# Shaping a nanobody against a bacterial microcompartment protein

The starting design is a nanobody whose three binding loops, CDR1 to CDR3, sit against a helix and a neighbouring strand of its target, a bacterial microcompartment domain-containing protein from Eubacteriales. All structures and binding outcomes here are computed, with no measurements behind them.

Target sequence: MKIELINGVSRGTLEIIARKISDRTITDRILQNEFTAVGLCQGDIVSMLVASDIAEKTSDVVVSEISGVCPQHITCLGIFGDVTSVEASLAVIESRLNKK

Starting design: QVQLVESGGGLVQPGGSLRLSCAASGFPDYEYVAFDLGWFRQAPGQGLEAVAAIGPFRGRTYYADSVKGRFTISRDNSKNTLYLQMNSLRAEDTAVYYCAAKKSGRPGLTLDYDYWGQGTLVTVSS

The predicted pose of the binder on its target:
């Protein structure tokens, strides 16, 4: 699974992300600069649903699928919040789903 | 419930090395991995100074300019333990060293940590 963090996410990047999210309440919050960081997870749909649940239970973040044109049952999860909350969620996701 | 206990302090000569440990207990399952951790120090007659910090995700590290290149912060999440490797020690490194943990806040060298240890004394002297 691919896991990345964007801290201080740029306006243009936020607009790209918002166009790929169908939930208008989430995109409105993104475009109003409510979140300073974005966590990104990419993998199979089952793993991303588990990652989404972990993220919401770990810290005060907002989660959403980021849609793409990917036909291989791969999806991208967006995790939105302040940098510390997003980092906490990503650390638990990595620990549970990428445990060595 | 969360407890932090430092160890490894002592007397060491200038130029020497010392490794501090901070054992953490009382964290709920896997939540230790979600914390920012840090080392702080207080020299005699001085205020509390941030020394180093390490984040929960991929171990991003932060160092005070006074220790950069000489000190290395690390964490072993399997043992719930934070470390500070101190090399090339100087007399001005003499202080009581504290470990601390927080789940939320600004990353880096800030003083807004939620849990603190009792401290371990490091003395650098001839």

Residues are numbered sequentially along each chain, not by an antibody scheme. In CDR1, binder Tyr30, Val33 and Ala34 rest on target Arg96, Val92 and Ala88, respectively. In CDR2, binder Phe57 lies between the target's strand and helix, while binder Arg58 and Arg60 pair with target glutamates. CDR3 meets target Val83 and Thr84.

## The strand and the face of the helix

Trial 1. Binder Phe57 packs against target Ile3, Leu5, Glu87 and Leu90. Binder Arg58 hydrogen-bonds to the target's Ile3 backbone and forms salt bridges with its Glu4 and Glu94. Is the F57H/R58D variant predicted to bind worse than the starting design?

Prediction: Yes, far worse, and the start remains the working design. No reliable pose emerges. Aspartate probably repels the target glutamates, and histidine may suit the hydrophobic patch poorly, but their effects cannot be separated.

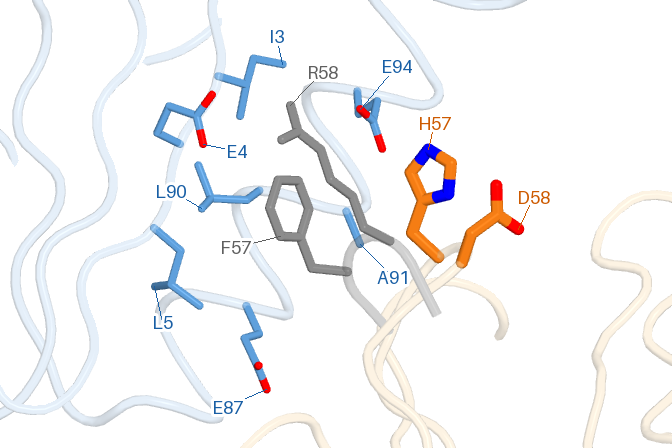
F57H/R58D laid onto the earlier pose near target Ile3, Glu4, Leu5 and Glu94, with old side chains gray, new ones orange and target residues blue. Each close-up shows one of several predicted models, with close polar atoms joined by dashes; the text follows the consensus of the predictions, so the two can differ.

Trial 2. Binder Val33 rests on target Val92, and binder Arg106 grazes target Thr84. Does the modelled V33A/R106D variant bind less well than the working design?

Prediction: No, it binds better, and both mutations are kept. Binder Ala33 and Phe57 now touch target Ala91. Binder Asp106 has no steady contact, and binder Gly105 loses its backbone hydrogen bond to target Thr84. The smaller alanine may let the loops settle against the helix, though either mutation could be responsible.

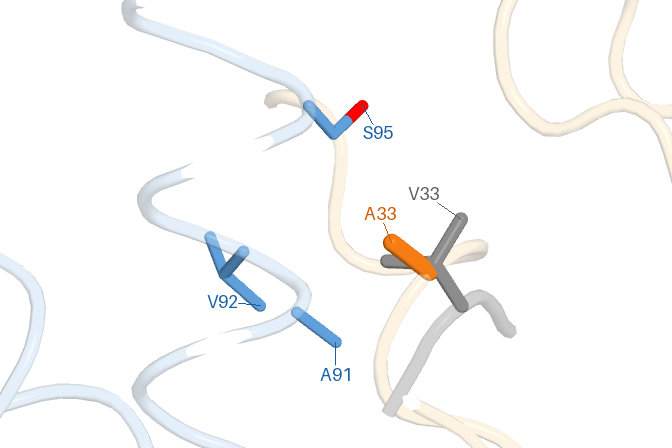
V33A beside target Ala91, Val92 and Ser95.

Trial 3. Binder Tyr30 lies against target Ser95, Arg96 and Lys99, while binder Phe57's patch now includes target Ala91 and Glu94. Will the target be bound less tightly in the model after Y30F/F57L?

Prediction: Yes, less tightly, so neither is kept. The variant cannot be placed with confidence. Losing the tyrosine hydroxyl, the broad ring at position 57, or both may be the cause.

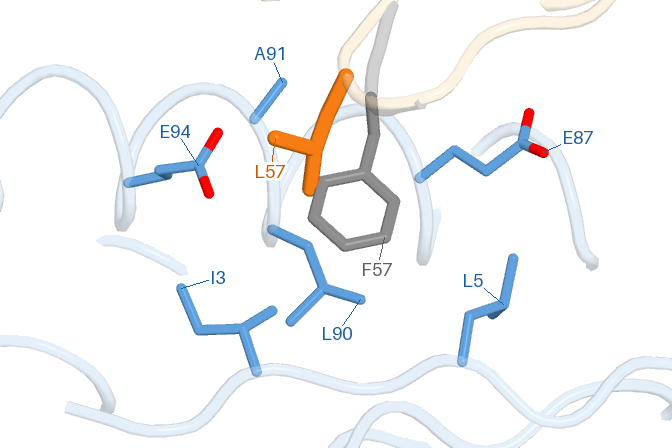
F57L among target Ile3, Leu5, Glu87 and Leu90.

Trial 4. Binder Ser104 lightly touches target Thr84 and Ala88. Is S104P expected to increase affinity?

Prediction: No; little change is expected, and serine stays. Binder Pro104 packs against target Ala88, but this small nonpolar contact apparently brings no net benefit.

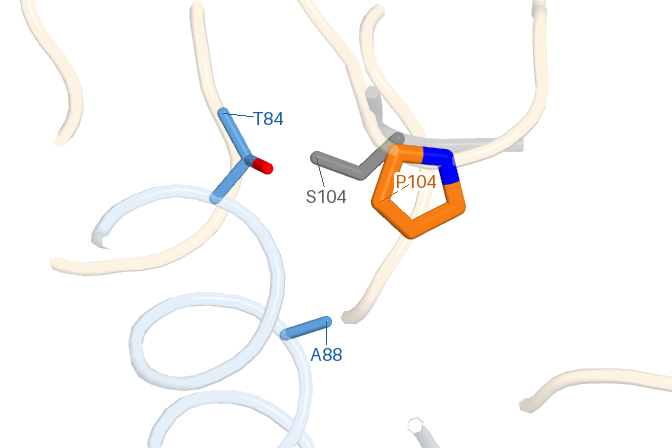
S104P next to target Thr84 and Ala88.

Trial 5. Binder Tyr30 covers target Ser95, Arg96 and Lys99, and binder Arg58 holds the target's Ile3 backbone and Glu4. If built, would Y30G/R58Q be expected to beat the working design at binding?

Prediction: Probably not; it would fall far short, and it is dropped. No dependable pose is found. Glycine removes the ring and glutamine cannot form a salt bridge, so two separate anchors may weaken together.

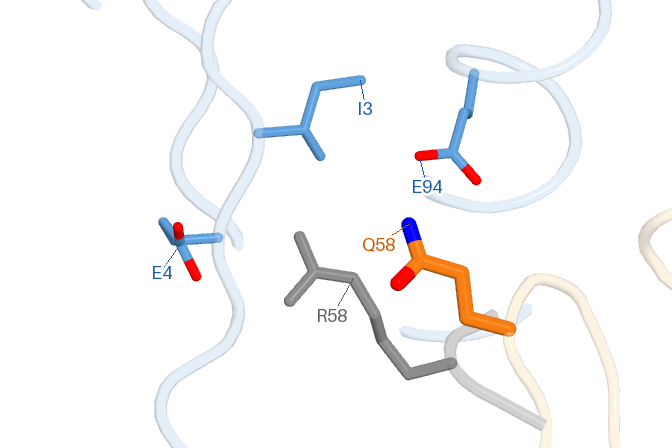
R58Q laid onto the earlier pose, with target Ile3, Glu4 and Glu94.

## Where CDR1 and CDR2 meet the helix

Trial 6. Binder Glu31 has no lasting contact with the target. Is the E31M variant predicted to bind worse than the working design?

Prediction: No, it is better, and the mutation is carried forward. Binder Met31 reaches target Thr58 and Val92. Its flexible, nonpolar side chain probably suits their methyl groups better than a charged glutamate does.

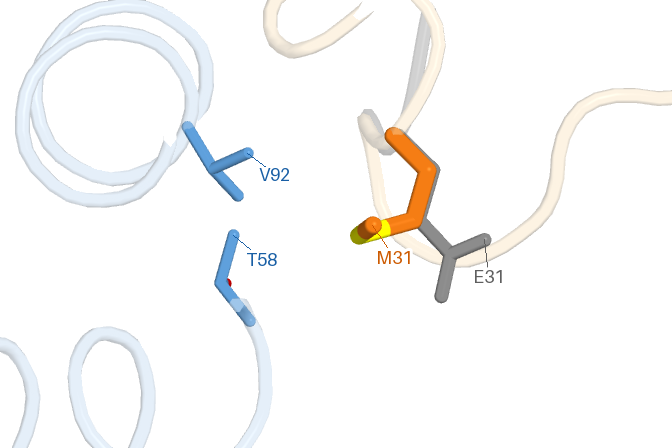
E31M with target Thr58 and Val92.

Trial 7. Binder Ala34 sits against target Ala88. Does the modelled A34V variant bind less well than the working design?

Prediction: Yes, far less well, so alanine stays. The variant has no convincing pose. Two facing alanines allow a close approach, and branched valine probably needs more room than this spot offers.

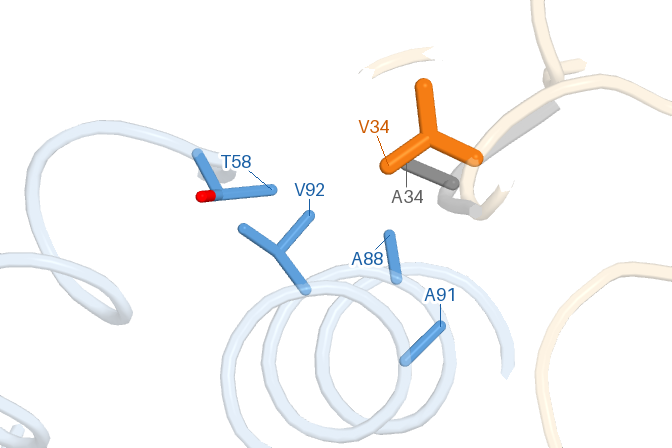
A34V near target Thr58, Ala88, Ala91 and Val92.

Trial 8. Binder Pro56 leans on target Glu87, and binder Phe57 spans the target's strand and helix. Will the target be bound less tightly in the model after P56S/F57I?

Prediction: Yes, far less tightly, and both are discarded. The binder's placement is uncertain. Serine may loosen a loop that proline restrains, while isoleucine may fit poorly where a flat ring lay.

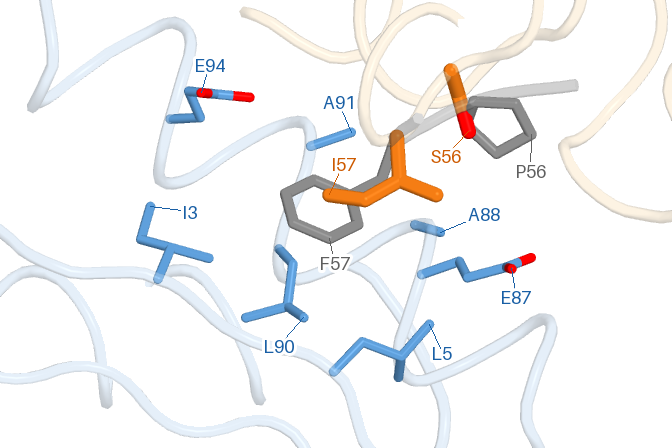
P56S/F57I facing target Ile3, Leu5, Glu87 and Leu90.

Trial 9. Binder Tyr30 contacts target Ser95, Arg96 and Lys99, and binder Pro56 contacts target Glu87. Is Y30D/P56A expected to increase affinity?

Prediction: No; a decrease is expected, and the working design stands. Binder Asp30 retains only target Arg96, binder Ala56 skims target Ala91, and binder Met31 loses target Val92. Reduced packing along the helix is a plausible cause.

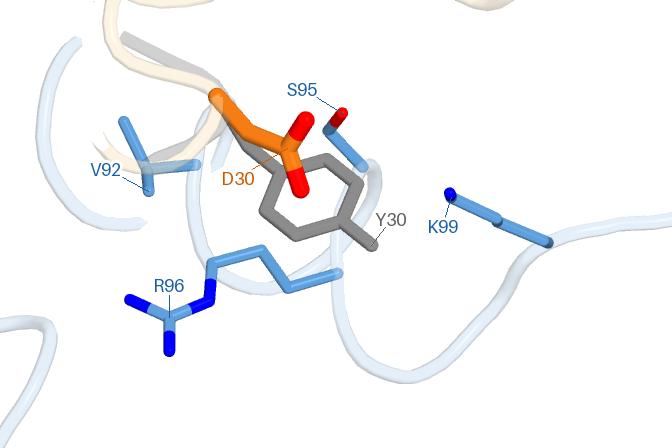
Y30D alongside target Val92, Ser95, Arg96 and Lys99.

## CDR3 and its neighbours in CDR1

Trial 10. Binder Lys103 just reaches target Thr58, and binder Gly105 brushes target Thr84. If built, would K103R/G105S be expected to beat the working design at binding?

Prediction: Most likely, yes, and both join the working design. Binder Arg103 hydrogen-bonds to the backbone of target Thr58, although binder Met31 loses its packing there. Binder Ser105 still only brushes target Thr84. Arginine's longer reach may explain the gain, but neither mutation is tested alone.

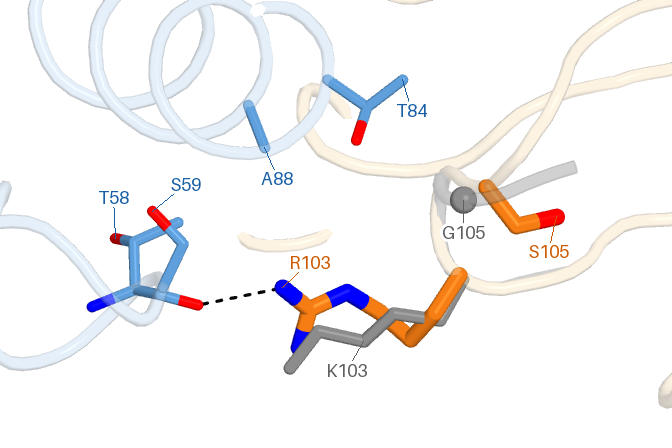
K103R/G105S with target Thr58, Ser59, Thr84 and Ala88.

Trial 11. Binder Phe35 makes no steady target contact, and binder Ser104 grazes target Thr84. Is the F35Y/S104H variant predicted to bind worse than the working design?

Prediction: No, it is better, and both are kept. Binder His104 packs against target Thr84 and hydrogen-bonds to target Glu87, while binder Tyr35 finds no steady partner. Binder Met31 regains target Thr58, and binder Phe57 regains target Glu94. Histidine plausibly helps by offering both a ring and a hydrogen-bond donor, though tyrosine could contribute indirectly.

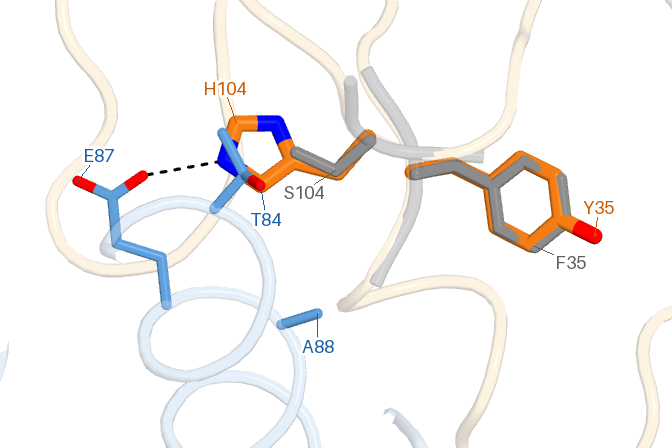
F35Y/S104H shown with target Thr84, Glu87 and Ala88.

Trial 12. Binder Ala33 rests on target Ala91, and binder Ser105 lightly touches target Thr84. Does the modelled A33Y/S105N variant bind less well than the working design?

Prediction: Yes, far less well, and neither is adopted. Binder Tyr33 lies on target Val92 and Ser95, while binder Asn105 keeps the same faint contact as serine. Binder Tyr30 loses target Ser95, and binder Phe57 loses target Glu94. The bulky new ring may displace its neighbours, although asparagine could share the blame.

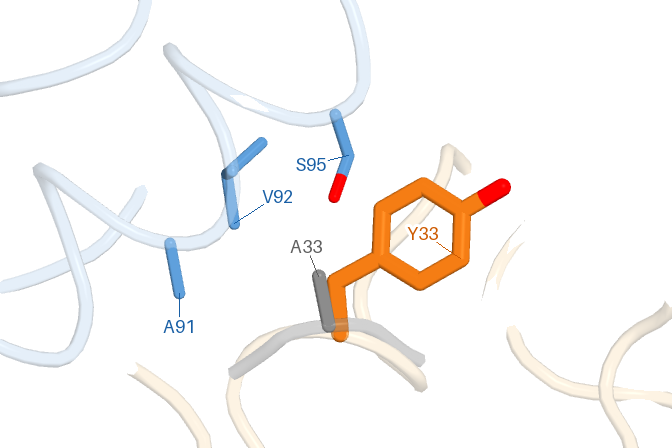
A33Y beside target Ala91, Val92 and Ser95.

## The aromatic contacts and the edge of CDR3

Trial 13. Binder Tyr30 packs against target Ser95 and Arg96. Will the target be bound less tightly in the model after Y30D alone?

Prediction: Yes, less tightly, so tyrosine stays. Binder Asp30 scarcely reaches target Arg96. This single mutation suggests that a broad packing surface is worth more here than a negative charge near the arginine.

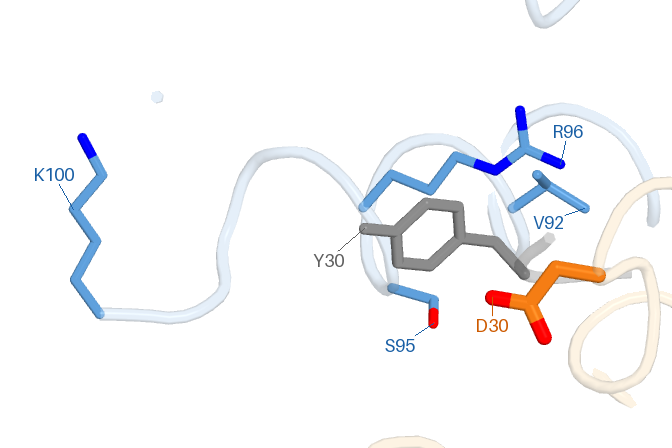
Y30D near target Val92, Ser95, Arg96 and Lys100.

Trial 14. Binder Phe57 covers target Ile3, Leu5, Glu87, Leu90, Ala91 and Glu94, while binder Arg103 now only grazes target Thr58. Is F57K/R103Q expected to increase affinity?

Prediction: No; a large decrease is expected, and both are dropped. No trustworthy pose appears. Despite the nearby glutamates, lysine would bring charge into a largely hydrophobic patch, a likely cost that cannot be separated from losing arginine.

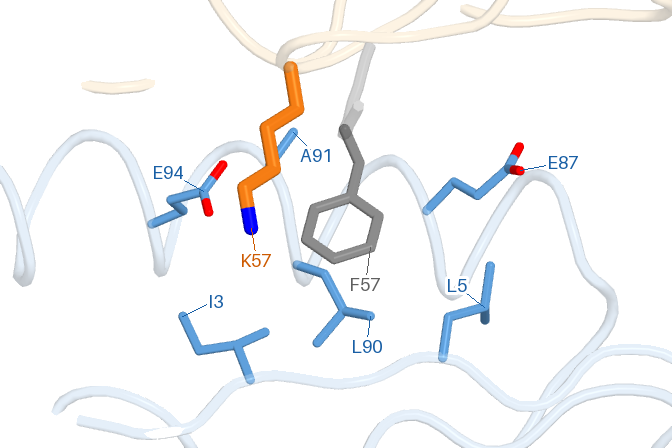
F57K laid onto the earlier pose, among target Ile3, Leu5, Glu87, Leu90 and Glu94.

Trial 15. Binder Phe57 fills that same patch, and binder Arg58 engages the target's Ile3 backbone and Glu4. If built, would F57L/R58Y be expected to beat the working design at binding?

Prediction: Probably not; it would fall short and is set aside. Binder Leu57 packs only against target Leu90, and binder Tyr58 rests on target Leu5. These contacts apparently cannot replace the ring's coverage and arginine's polar bonds.

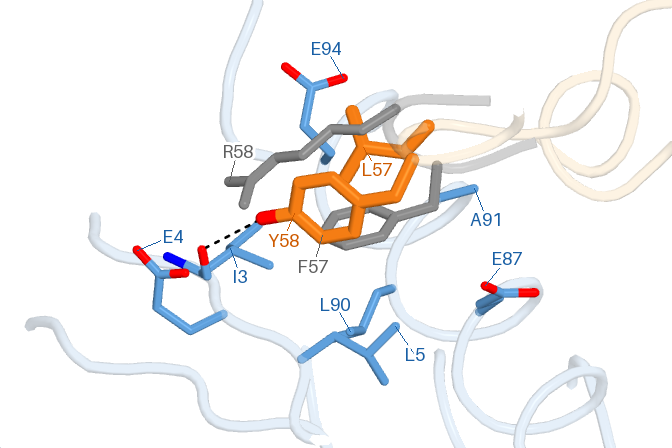
F57L/R58Y facing target Ile3, Glu4, Leu5 and Leu90.

Trial 16. Binder Asp106 has a glancing contact with target Thr84. Is the D106S variant predicted to bind worse than the working design?

Prediction: No, it is about equivalent, and aspartate stays. Binder Ser106 makes no lasting contact, and the result suggests that a negative charge is unnecessary at this edge.

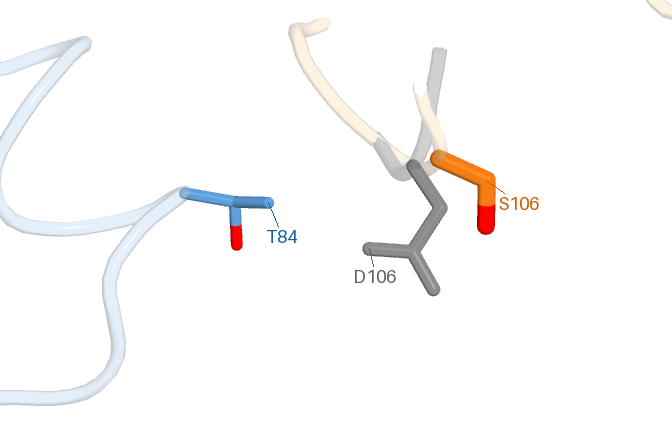
D106S shown with target Thr84.

Trial 17. Binder Tyr30 lies on target Ser95 and Arg96, and binder His104 touches target Thr84 and hydrogen-bonds to target Glu87. Does the modelled Y30N/H104N variant bind less well than the working design?

Prediction: Yes, less well, and neither is kept. Binder Asn30 only skims target Arg96, and binder Asn104 has no steady contact. Binder Pro56 gains target Glu87, but binder Phe57 loses target Glu94. The asparagines are probably too small to stand in for the rings, though their separate costs are unknown.

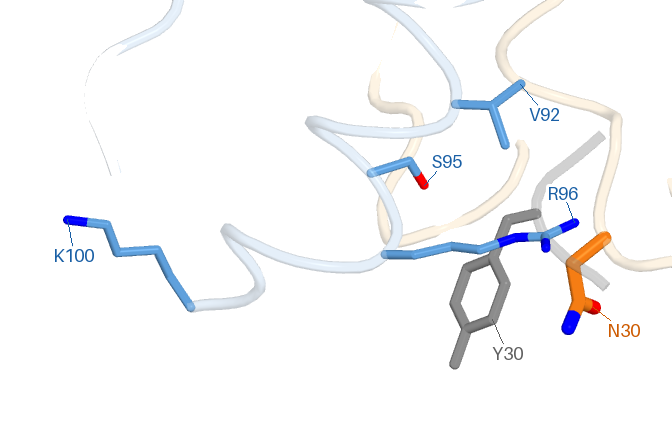
Y30N alongside target Val92, Ser95, Arg96 and Lys100.

## The whole interface

The best design comes from trial 11 and carries E31M/V33A/F35Y/K103R/S104H/G105S/R106D. It is predicted to bind far better than the start, with moderate confidence in the modelled interface.

Final design: QVQLVESGGGLVQPGGSLRLSCAASGFPDYMYAAYDLGWFRQAPGQGLEAVAAIGPFRGRTYYADSVKGRFTISRDNSKNTLYLQMNSLRAEDTAVYYCAAKRHSDPGLTLDYDYWGQGTLVTVSS

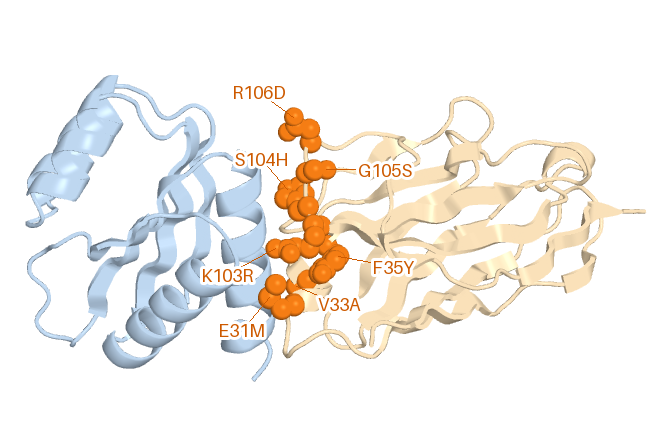
The final complex, with the target pale blue, the binder pale orange and side chains that differ from the start as orange spheres.

The predictions favor an aromatic ring at binder position 57, spanning target Ile3 and Leu5 and the helix around target Leu90, with binder Arg58 holding the target's Ile3 backbone and Glu4. Every replacement at these positions fares worse, though always in a paired mutation.

Along the helix, they favor binder Tyr30 against target Ser95 and Arg96, and small residues at binder positions 33 and 34, opposite target Ala91 and Ala88. Nonpolar binder Met31 suits target Thr58, and binder His104 supplies packing and a hydrogen bond at target Thr84 and Glu87. Binder position 106 accepts aspartate or serine.

They argue against adding bulk opposite the target's alanines, trading the contacting rings for smaller or charged side chains, and removing the positive charge beside target Glu4.